# Interface mutations in an antibody Fv modelled against an mRNA interferase

The target, an mRNA interferase from unclassified Lachnospiraceae, or possibly one domain of it: MIETGGIYHISQNELPTGHEIWSNRPGIVISSNESLQTEGTVKIVYVSSKDRNRPNSVRISDKSFFHKNRGKKYREHIALCSQIHTVDKCRLESFYGKVSGKELKEIESAVKQTLF

The starting Fv: VH: QVQLQQPGAELVRPGASVKLSCKASGYDPQGLVSNWFKQRPDQGLEWIGRINIHFGDQHYNQKFKDKAILTVDRSSSTAYMQLSSLTSEDSAVYYCTRRVYLDEDDFWEEYWGQGTSVTVSS VL: DVVMTQTPLSLPVSLGDQASISCRSSQTLLYGNGNKNLHWYLQKPGQSPKLLIYKVSNLASGVPDRFSGSGSGTDFTLKISRVEAEDLGVYFCSQYLYYSITFGGGTKLEIK

A model of the two together, with the target as the first chain:
């Protein structure tokens, strides 16, 4: 089931023209479950392995991810809550897992701080 | 492990419609998108469109938007493509696929059905 | 749409020869995030296409190391160091965007 806090592979949408295009990364759905039923797009924050100590970043436990093809080593998962992206639903190609209730609350707080 | 089952052949009359199925077995729930392709002997592969299995959201190649309708039955993990107003130009093999991304480095596996041969003849 | 142009259309070879197939895209397939959006498929007679090489140079599972891929930007090459009978068929290059998937016209690898 697709819902708020789900983690998905976000597919490449266009040929990049700058360094701000974040395709082929995990994205965490932050849209409400109500808007997920009615809109053709989804609000997400991207997950990065390289972003340390940025404001409004949230650490996501490796246990929140399913890595089916095994042998993958632990890696850092940092939700970049300072940048909210709107993506087409068809870009959610694969399900990676779901953030915990605690992690979702931290993401909500970080997103609110970015907006107000 | 994941297998996509398609009927082998469909014989149809001009002007009719046909609904092609693509049923996943051994399914891993991580793959959310079914893509469809048309292949005629001398024309290579053409992408028809895609459907998200969970949302039902679709995108079509503009060439096929008035020809094909993609639907999904989530409970059976079966994707469908309906082709309408069939002509001889629609005689082709039609494939369904699913791609499963397995990590953040864009490693993926890709599953293809065996194809359905559609023959439109009077 | 990204147009993919393959050459040659037909490539007759003897078993054991080297083979080289070219693919040119109308737009760069090397993205700023490092993603390389060029893939190769092989379709053997009577079979569906199968992924052979992904992201320019990575061999798909079970593909022997006599296959290699290279290129950047808009120009890409697939090479077979020693052609075997099981390698015969039609090779397609491909790019993948969620709203547009396109293939080259194909290269038929066949015996002289």
């Amino acid at each position: 089931m697709i819902e708020t806090g789900g983690i998905y592979h976000i597919s490449q949408n266009e040929l990049p023209t700058g360094h701000e295009i974040w395709s082929n990364r995990p994205g965490i759905v932050i849209s409400s479950n109500e808007s997920l039923q009615t809109e053709g797009t989804v609000k997400i924050v991207y997950v990065s392995s390289k972003d340390r100590n940025r404001p409004n970043s949230v650490r996501i436990s490796d246990k929140s991810f399913f890595h089916k093809n095994r042998g993958k080593k632990y890696r850092e998962h940092i939700a970049l809550c300072s940048q909210i992206h709107t993506v087409d639903k068809c870009r959610l190609e694969s399900f990676y897992g779901k953030v915990s209730g605690k992690e979702l609350k931290e993401i909500e707080s970080a997103v609110k701080q970015t907006l107000f | 492990q994941v297998q996509l089952q398609q009927p082998g052949a469909e014989l149809v009359r001009p002007g009719a419609s046909v609904k092609l199925s693509c049923k996943a077995s051994g399914y891993d729930p991580q793959g959310l998108v079914s893509n469809w392709f048309k292949q005629r002997p001398d024309q290579g592969l053409e992408w028809i469109g895609r459907i998200n299995i969970h949302f039902g959201d679709q995108h079509y190649n503009q060439k096929f938007k008035d020809k094909a309708i993609l639907t999904v039955d989530r409970s059976s993990s079966t994707a469908y493509m309906q082709l309408s107003s069939l002509t001889s130009e629609d005689s082709a093999v039609y494939y369904c696929t699913r791609r499963v991304y397995l990590d953040e480095d864009d490693f993926w596996e890709e599953y293809w059905g065996q194809g359905t041969s559609v023959t439109v003849s009077s | 749409d990204v147009v993919m142009t393959q050459t040659p259309l037909s490539l007759p070879v003897s078993l054991g020869d080297q083979a080289s197939i070219s693919c040119r895209s109308s737009q760069t397939l090397l993205y700023g995030n490092g993603n390389k959006n060029l893939h190769w498929y092989l379709q053997k007679p009577g079979q569906s296409p199968k992924l052979l090489i992904y992201k320019v140079s990575n061999l798909a599972s079970g593909v022997p190391d006599r296959f290699s891929g290279s290129g950047s930007g808009t120009d890409f090459t697939l090479k077979i160091s020693r052609v075997e009978a099981e390698d015969l068929g039609v090779y397609f290059c491909s790019q993948y965007l969620y709203y547009s998937i396109t293939f080259g016209g194909g290269t038929k690898l066949e015996i002289k």

The site centres on target residues Asp88 to Tyr96, flanked by the N-terminal region and a basic loop containing Arg75. Heavy Gln30 and Leu32 pair backbone to backbone with target Phe95 and Glu93, acidic CDR-H3 residues meet Arg75, and the light chain covers the loop around Gln12.

Nothing here was assayed: all structures and effects on binding are model predictions. Numbering is sequential along each chain. Binder residues are labelled heavy or light, and unlabelled residues belong to the target. Each design is built on, and compared with, the incumbent, the best design so far.

## Heavy R50I

Heavy R50I gives a better predicted binder than the starting Fv and becomes the incumbent. In CDR-H2, heavy Arg50 forms a salt bridge with Glu93 and a hydrogen bond to the Cys90 backbone. Isoleucine gives up both and simply rests against Cys90, which heavy Val33 now also reaches, while light Tyr96 stops packing against Glu93. A compact nonpolar side chain may fit here well enough to outweigh the lost polar bonds.

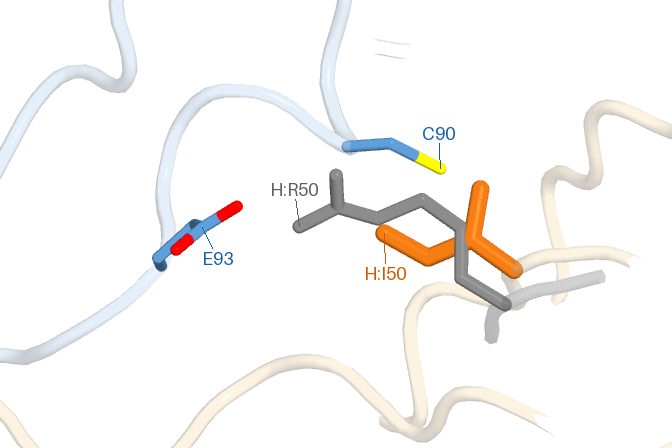
Heavy R50I beside Cys90 and Glu93, with the old side chain in gray, the new one in orange and target residues in blue. These views use one predicted model apiece and draw its polar contacts as dashes; the discussion ignores those that don't recur across predictions.

## Heavy L102H

With heavy L102H, the design scores far below the incumbent. Heavy Leu102, in CDR-H3, only grazes His67 and Arg70, and the histidine variant cannot be placed reliably on the target. Such marginal contacts do not explain the drop, although leucine may help to shape the loop.

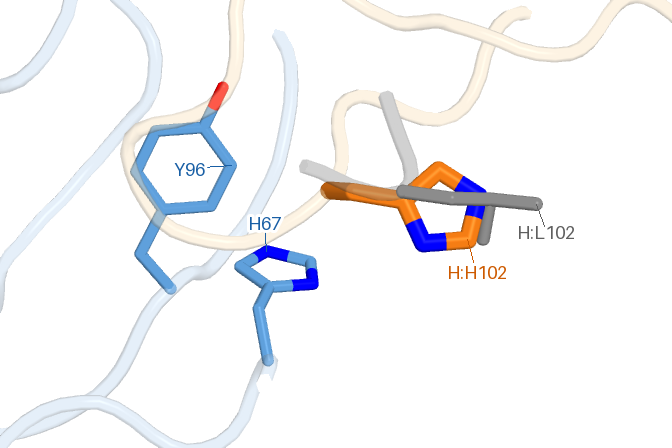
Heavy L102H, overlaid on the incumbent's pose, near His67 and Tyr96.

## Light Y96R

Light Y96R scores above the incumbent and is carried forward with heavy R50I. At this CDR-L3 position, a hydrogen bond from tyrosine to Glu93 becomes a salt bridge from arginine. The glutamate thus regains a positive partner, now from the light chain, which plausibly outweighs the loss of a salt bridge between heavy Asp103 and Lys72.

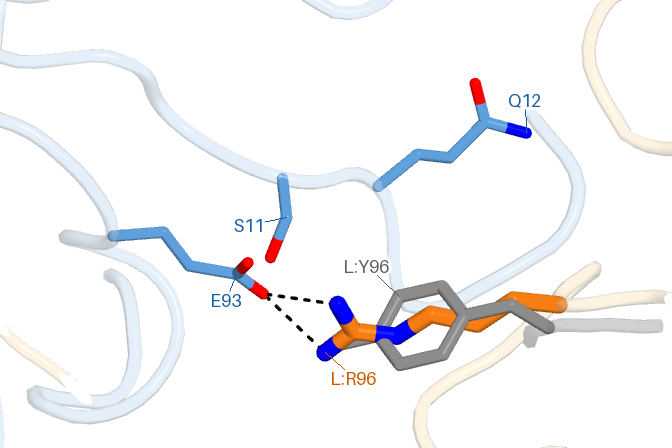
Light Y96R with Ser11, Gln12 and Glu93.

## Heavy H54W + light Y99K

This pair makes a much poorer predicted binder. In CDR-H2, tryptophan lies against Met1 and Ile2, as heavy His54 does. In the incumbent's CDR-L3, light Tyr99 packs against Asn13, Cys90 and Arg91 and hydrogen-bonds to Asp88; lysine retains only a link to Asp88, as a salt bridge. Losing the ring's broad contact is a plausible cost, but the two mutations cannot be separated.

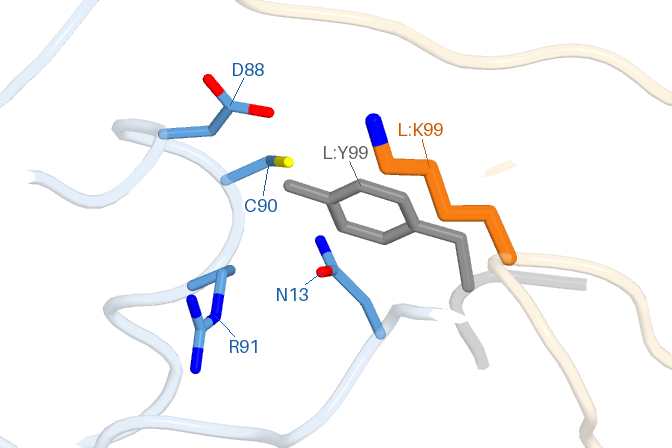
Light Y99K among Asn13, Asp88, Cys90 and Arg91.

## Heavy I50R

Restoring arginine with heavy I50R puts the design far below the incumbent. Where isoleucine only brushes Cys90 and Glu93, arginine recovers its backbone hydrogen bond and salt bridge. Its neighbours shift, however: heavy Asn52 moves its hydrogen bond from the backbone of Lys89 to that of Leu92, heavy Asp57 leaves Lys89, and heavy Leu32 leaves Ile2. New contacts with Phe66 and Arg70 do not compensate. The long side chain may disturb the seating of the heavy loops, and may also compete with light Arg96 for Glu93.

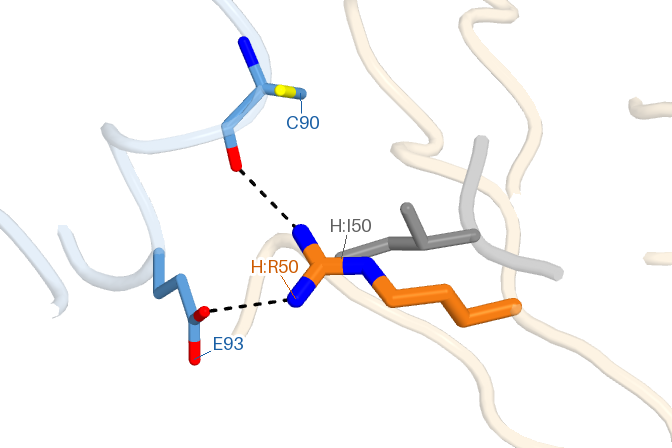
Heavy I50R beside Cys90 and Glu93.

## Heavy V33Y + light Y99Q

Together, these mutations yield a far poorer predicted binder, with no dependable pose. In the incumbent, heavy Val33 of CDR-H1 sits against Glu93, where tyrosine could be too large. Glutamine, meanwhile, removes the light-chain ring that spans Asn13, Cys90 and Arg91. Either change could be responsible.

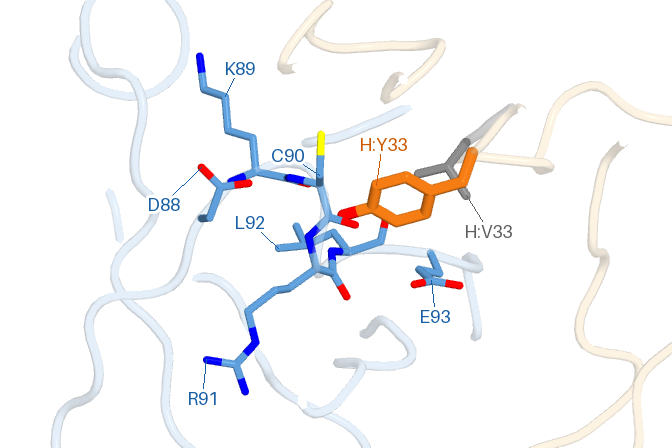
Heavy V33Y, overlaid on the incumbent's pose, against the stretch from Asp88 to Glu93.

## Heavy L32Y + light Y99L

The design carrying heavy L32Y + light Y99L scores far below the incumbent, and its placement is uncertain. Heavy Leu32 nestles among Met1, Ile2, Tyr8, Leu92, Glu93 and Ser94, so a larger ring might disrupt both this packing and its backbone pairing with Glu93. Leucine at light position 99 stays hydrophobic but lacks the hydroxyl that bonds to Asp88. Neither effect is isolated.

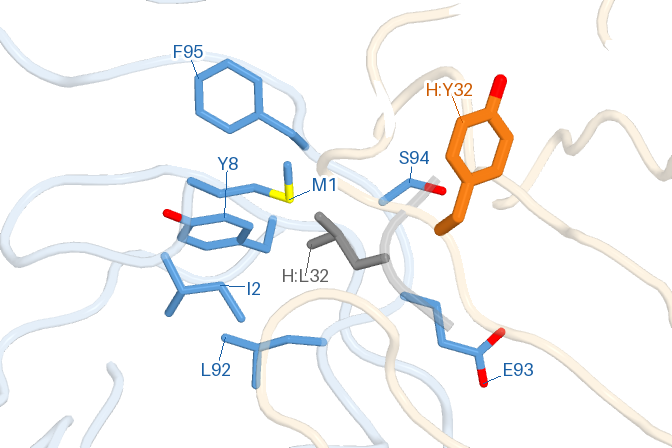
Heavy L32Y, overlaid on the incumbent's pose, among Met1, Ile2, Tyr8 and Leu92 to Phe95.

## Heavy N52W

Heavy N52W is a much poorer predicted binder. The asparagine hydrogen-bonds to the Lys89 backbone, whereas tryptophan packs against Cys90 and bonds to the Leu92 backbone. As with heavy I50R, heavy Leu32 loses Ile2 and heavy Asp57 loses Lys89; heavy Glu104 also stops packing against Arg75. The shared pattern suggests that bulk in this part of CDR-H2 displaces useful contacts nearby.

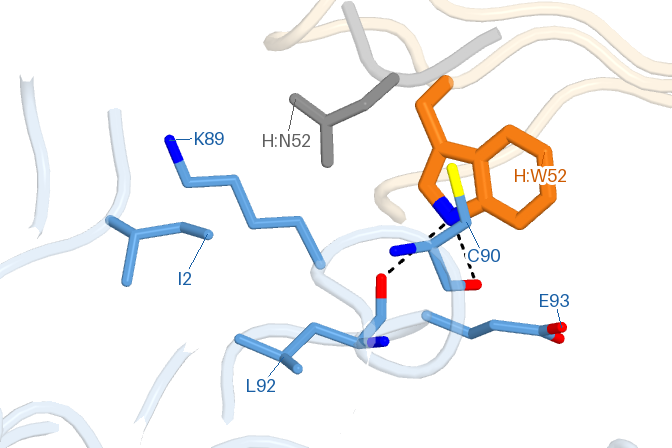
Heavy N52W with Ile2, Lys89, Cys90, Leu92 and Glu93.

## Heavy Q58L + heavy F107I

This combination scores below the incumbent. Heavy position 58, in CDR-H2, scarcely reaches Cys90 as either glutamine or leucine. In CDR-H3, heavy Phe107 packs against Arg70, while isoleucine makes no consistent target contact. Aromatic faces suit arginine side chains, so this loss is a reasonable explanation, though a contribution from heavy Q58L cannot be excluded.

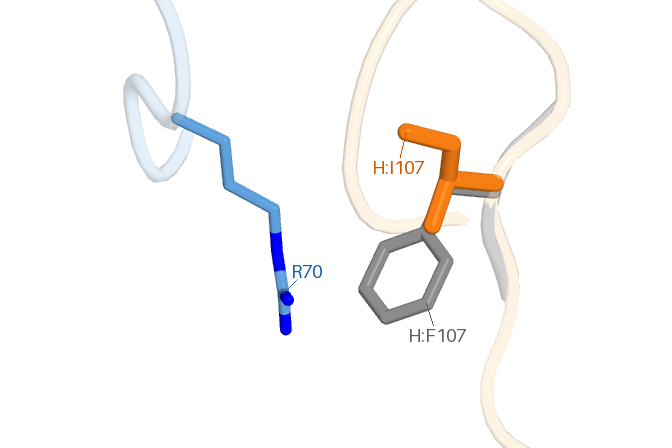
Heavy F107I beside Arg70.

## Heavy D103E

Heavy D103E scores about level with the incumbent and is not retained. The CDR-H3 aspartate packs against Arg70 and bonds through its backbone to Tyr96; the longer glutamate lies against Phe65 and Tyr96 instead. CDR-H1 gains contacts with Phe66 and Phe95, while heavy Tyr101 loses packing with Tyr96, and heavy Glu104 with Pro26 and Arg75. The gains and losses appear to cancel.

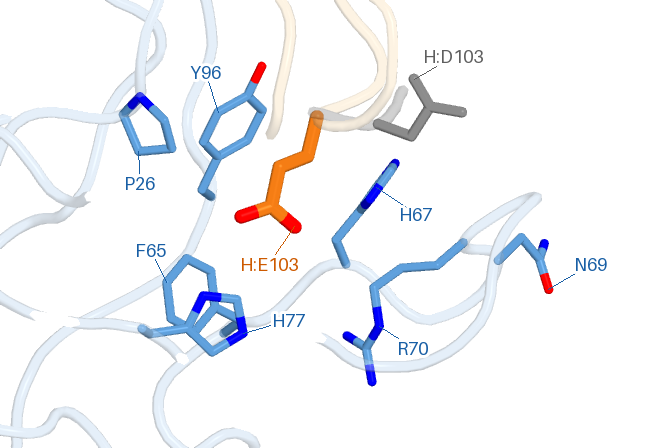
Heavy D103E with Phe65, Arg70, Tyr96 and neighbouring target residues.

## Heavy R99I

The heavy R99I variant is a poorer predicted binder. At the base of CDR-H3, both side chains make only glancing contact with Glu93 and Ser94. Elsewhere, heavy Asp103 gains a salt bridge with Arg70 and light Tyr31 reaches Gln12 and Pro16, but light Tyr98 leaves Glu14 and light Tyr99 leaves Cys90. These exchanges offer no clear explanation; arginine may support the loop or complement Glu93 at a distance.

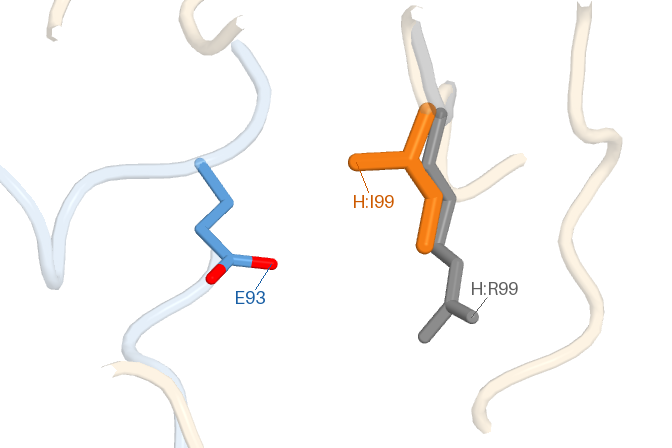
Heavy R99I near Glu93.

## Light G32S + light Y98N

The design with light G32S + light Y98N scores above the incumbent and replaces it, keeping heavy R50I and light Y96R. The CDR-L1 change merely trades a faint contact with Trp22 for one with Pro16. In CDR-L3, light Tyr98 lies across Asn13, Glu14 and Leu15, whereas asparagine forms a backbone-to-backbone hydrogen bond with Asn13. Heavy Asp103 also gains a salt bridge with Arg70. The smaller residue may let the main chains approach, but the credit belongs to the pair.

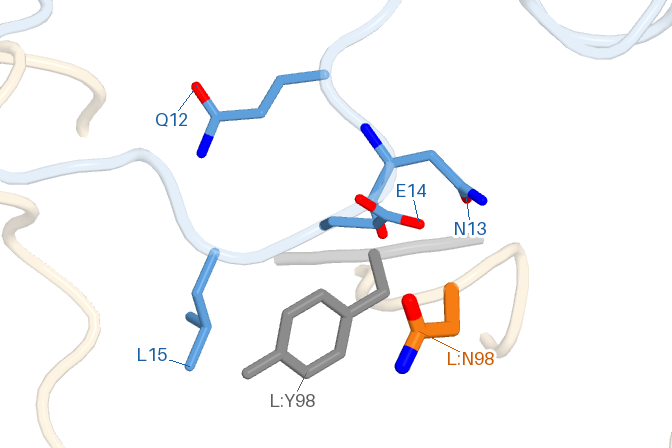
Light Y98N beside the loop from Gln12 to Leu15.

## Heavy I50R

On the new incumbent, heavy I50R again gives a far poorer predicted binder. Arginine replaces isoleucine's slight contact with Cys90 by its usual bonds to Glu93 and the Cys90 backbone. Heavy Asn52 again switches from Lys89 to Leu92, and heavy Leu32 loses both Ile2 and Leu92, although heavy Glu104 gains a hydrogen bond to Ser49. The recurrence supports the inference that arginine's own bonds come at the expense of the surrounding fit.

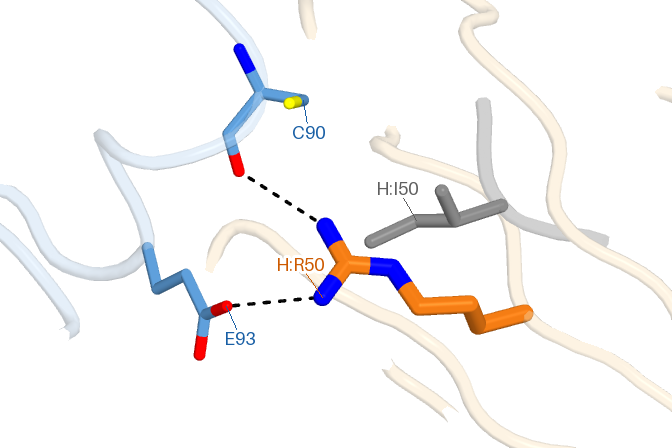
Heavy I50R with Cys90 and Glu93.

## Light Y99Q

Made alone, light Y99Q scores far below the incumbent. The tyrosine packs against Asn13, Asp88, Cys90 and Arg91, bonding to Asp88 and, through its backbone, to Asn13. Glutamine bonds to Ser11 and the Cys90 backbone but packs only against Arg91. The heavy chain suffers too: heavy Leu32 loses Ile2, heavy Phe55 loses Leu36, and heavy His59 loses its bond to Asp88. Tyrosine's ring and hydroxyl together seem to anchor this region, consistent with the paired designs containing lysine, glutamine or leucine here.

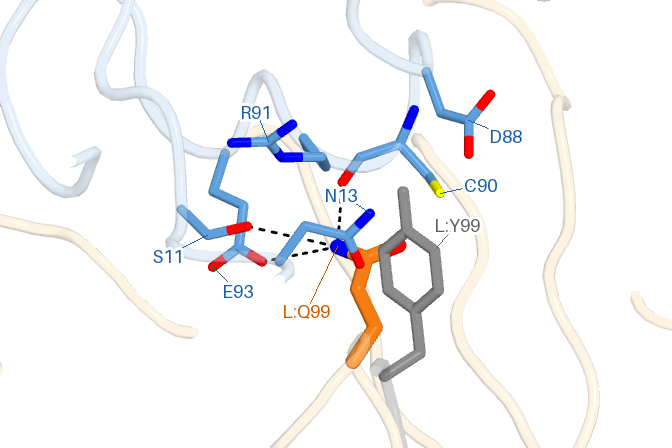
Light Y99Q among Ser11, Asn13, Asp88, Cys90, Arg91 and Glu93.

## Heavy I50R + light N35E

This design is a much poorer predicted binder than the incumbent. In CDR-L1, light Asn35 hydrogen-bonds to Gln12, while glutamate bonds to Asn24 instead. Heavy Arg50 again engages Cys90 and Glu93, and heavy-chain packing against Ile2, Leu36 and Lys89 is reduced. Since heavy I50R alone produces a large drop, little can be concluded about light N35E.

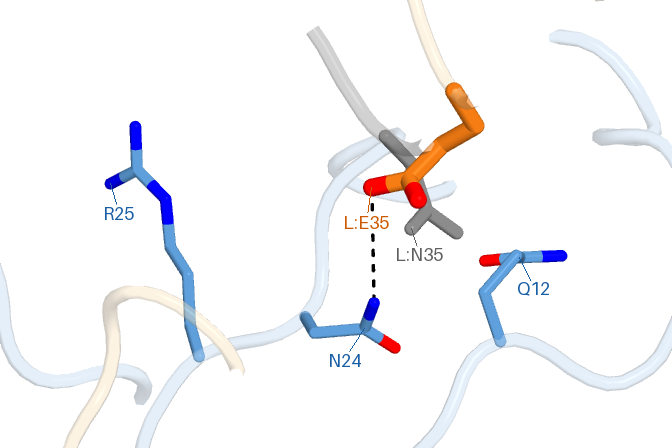
Light N35E with Gln12, Asn24 and Arg25.

## The final design and what the target favors

The best design combines heavy R50I with light G32S + Y96R + Y98N. It is a far better predicted binder than the starting Fv, with a confidently modelled interface.

Its sequence: VH: QVQLQQPGAELVRPGASVKLSCKASGYDPQGLVSNWFKQRPDQGLEWIGIINIHFGDQHYNQKFKDKAILTVDRSSSTAYMQLSSLTSEDSAVYYCTRRVYLDEDDFWEEYWGQGTSVTVSS VL: DVVMTQTPLSLPVSLGDQASISCRSSQTLLYSNGNKNLHWYLQKPGQSPKLLIYKVSNLASGVPDRFSGSGSGTDFTLKISRVEAEDLGVYFCSQRLNYSITFGGGTKLEIK

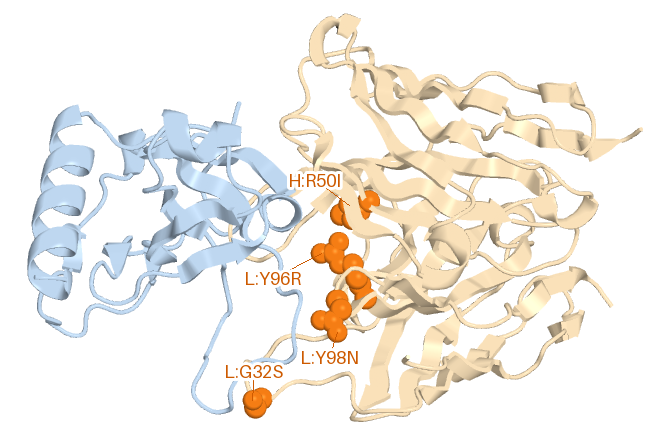
The final complex, with the target in pale blue, the binder in pale orange and side chains that differ from the start as orange spheres.

The predictions favor a close fit along Asp88 to Tyr96. Heavy Gln30, Leu32 and Tyr101 bond to this stretch through their backbones, and heavy Leu32, His54 and Phe55 cover the hydrophobic patch around Ile2. Glu93 is best met by arginine at light position 96, with compact isoleucine at heavy position 50 and small, polar asparagine at heavy position 52. Light position 99 favors tyrosine, whose ring covers Cys90 and Arg91 while its hydroxyl reaches Asp88.

At the edges, the modelled interface pairs acidic heavy residues 103 to 105 with Arg70 and Arg75, and sets aromatic heavy Phe107 against Arg70. Light Asn98, favored together with light Ser32, bonds to the Asn13 backbone.

The predictions disfavor arginine at heavy position 50, tryptophan at heavy position 52 and replacement of light Tyr99. Tyrosine at heavy position 32 or 33 is suspect, though tested only in pairs. Heavy Leu102 and Arg99 are worth keeping despite their slight target contact. On this surface, a new salt bridge or hydrogen bond appears to help only when the neighbouring packing survives.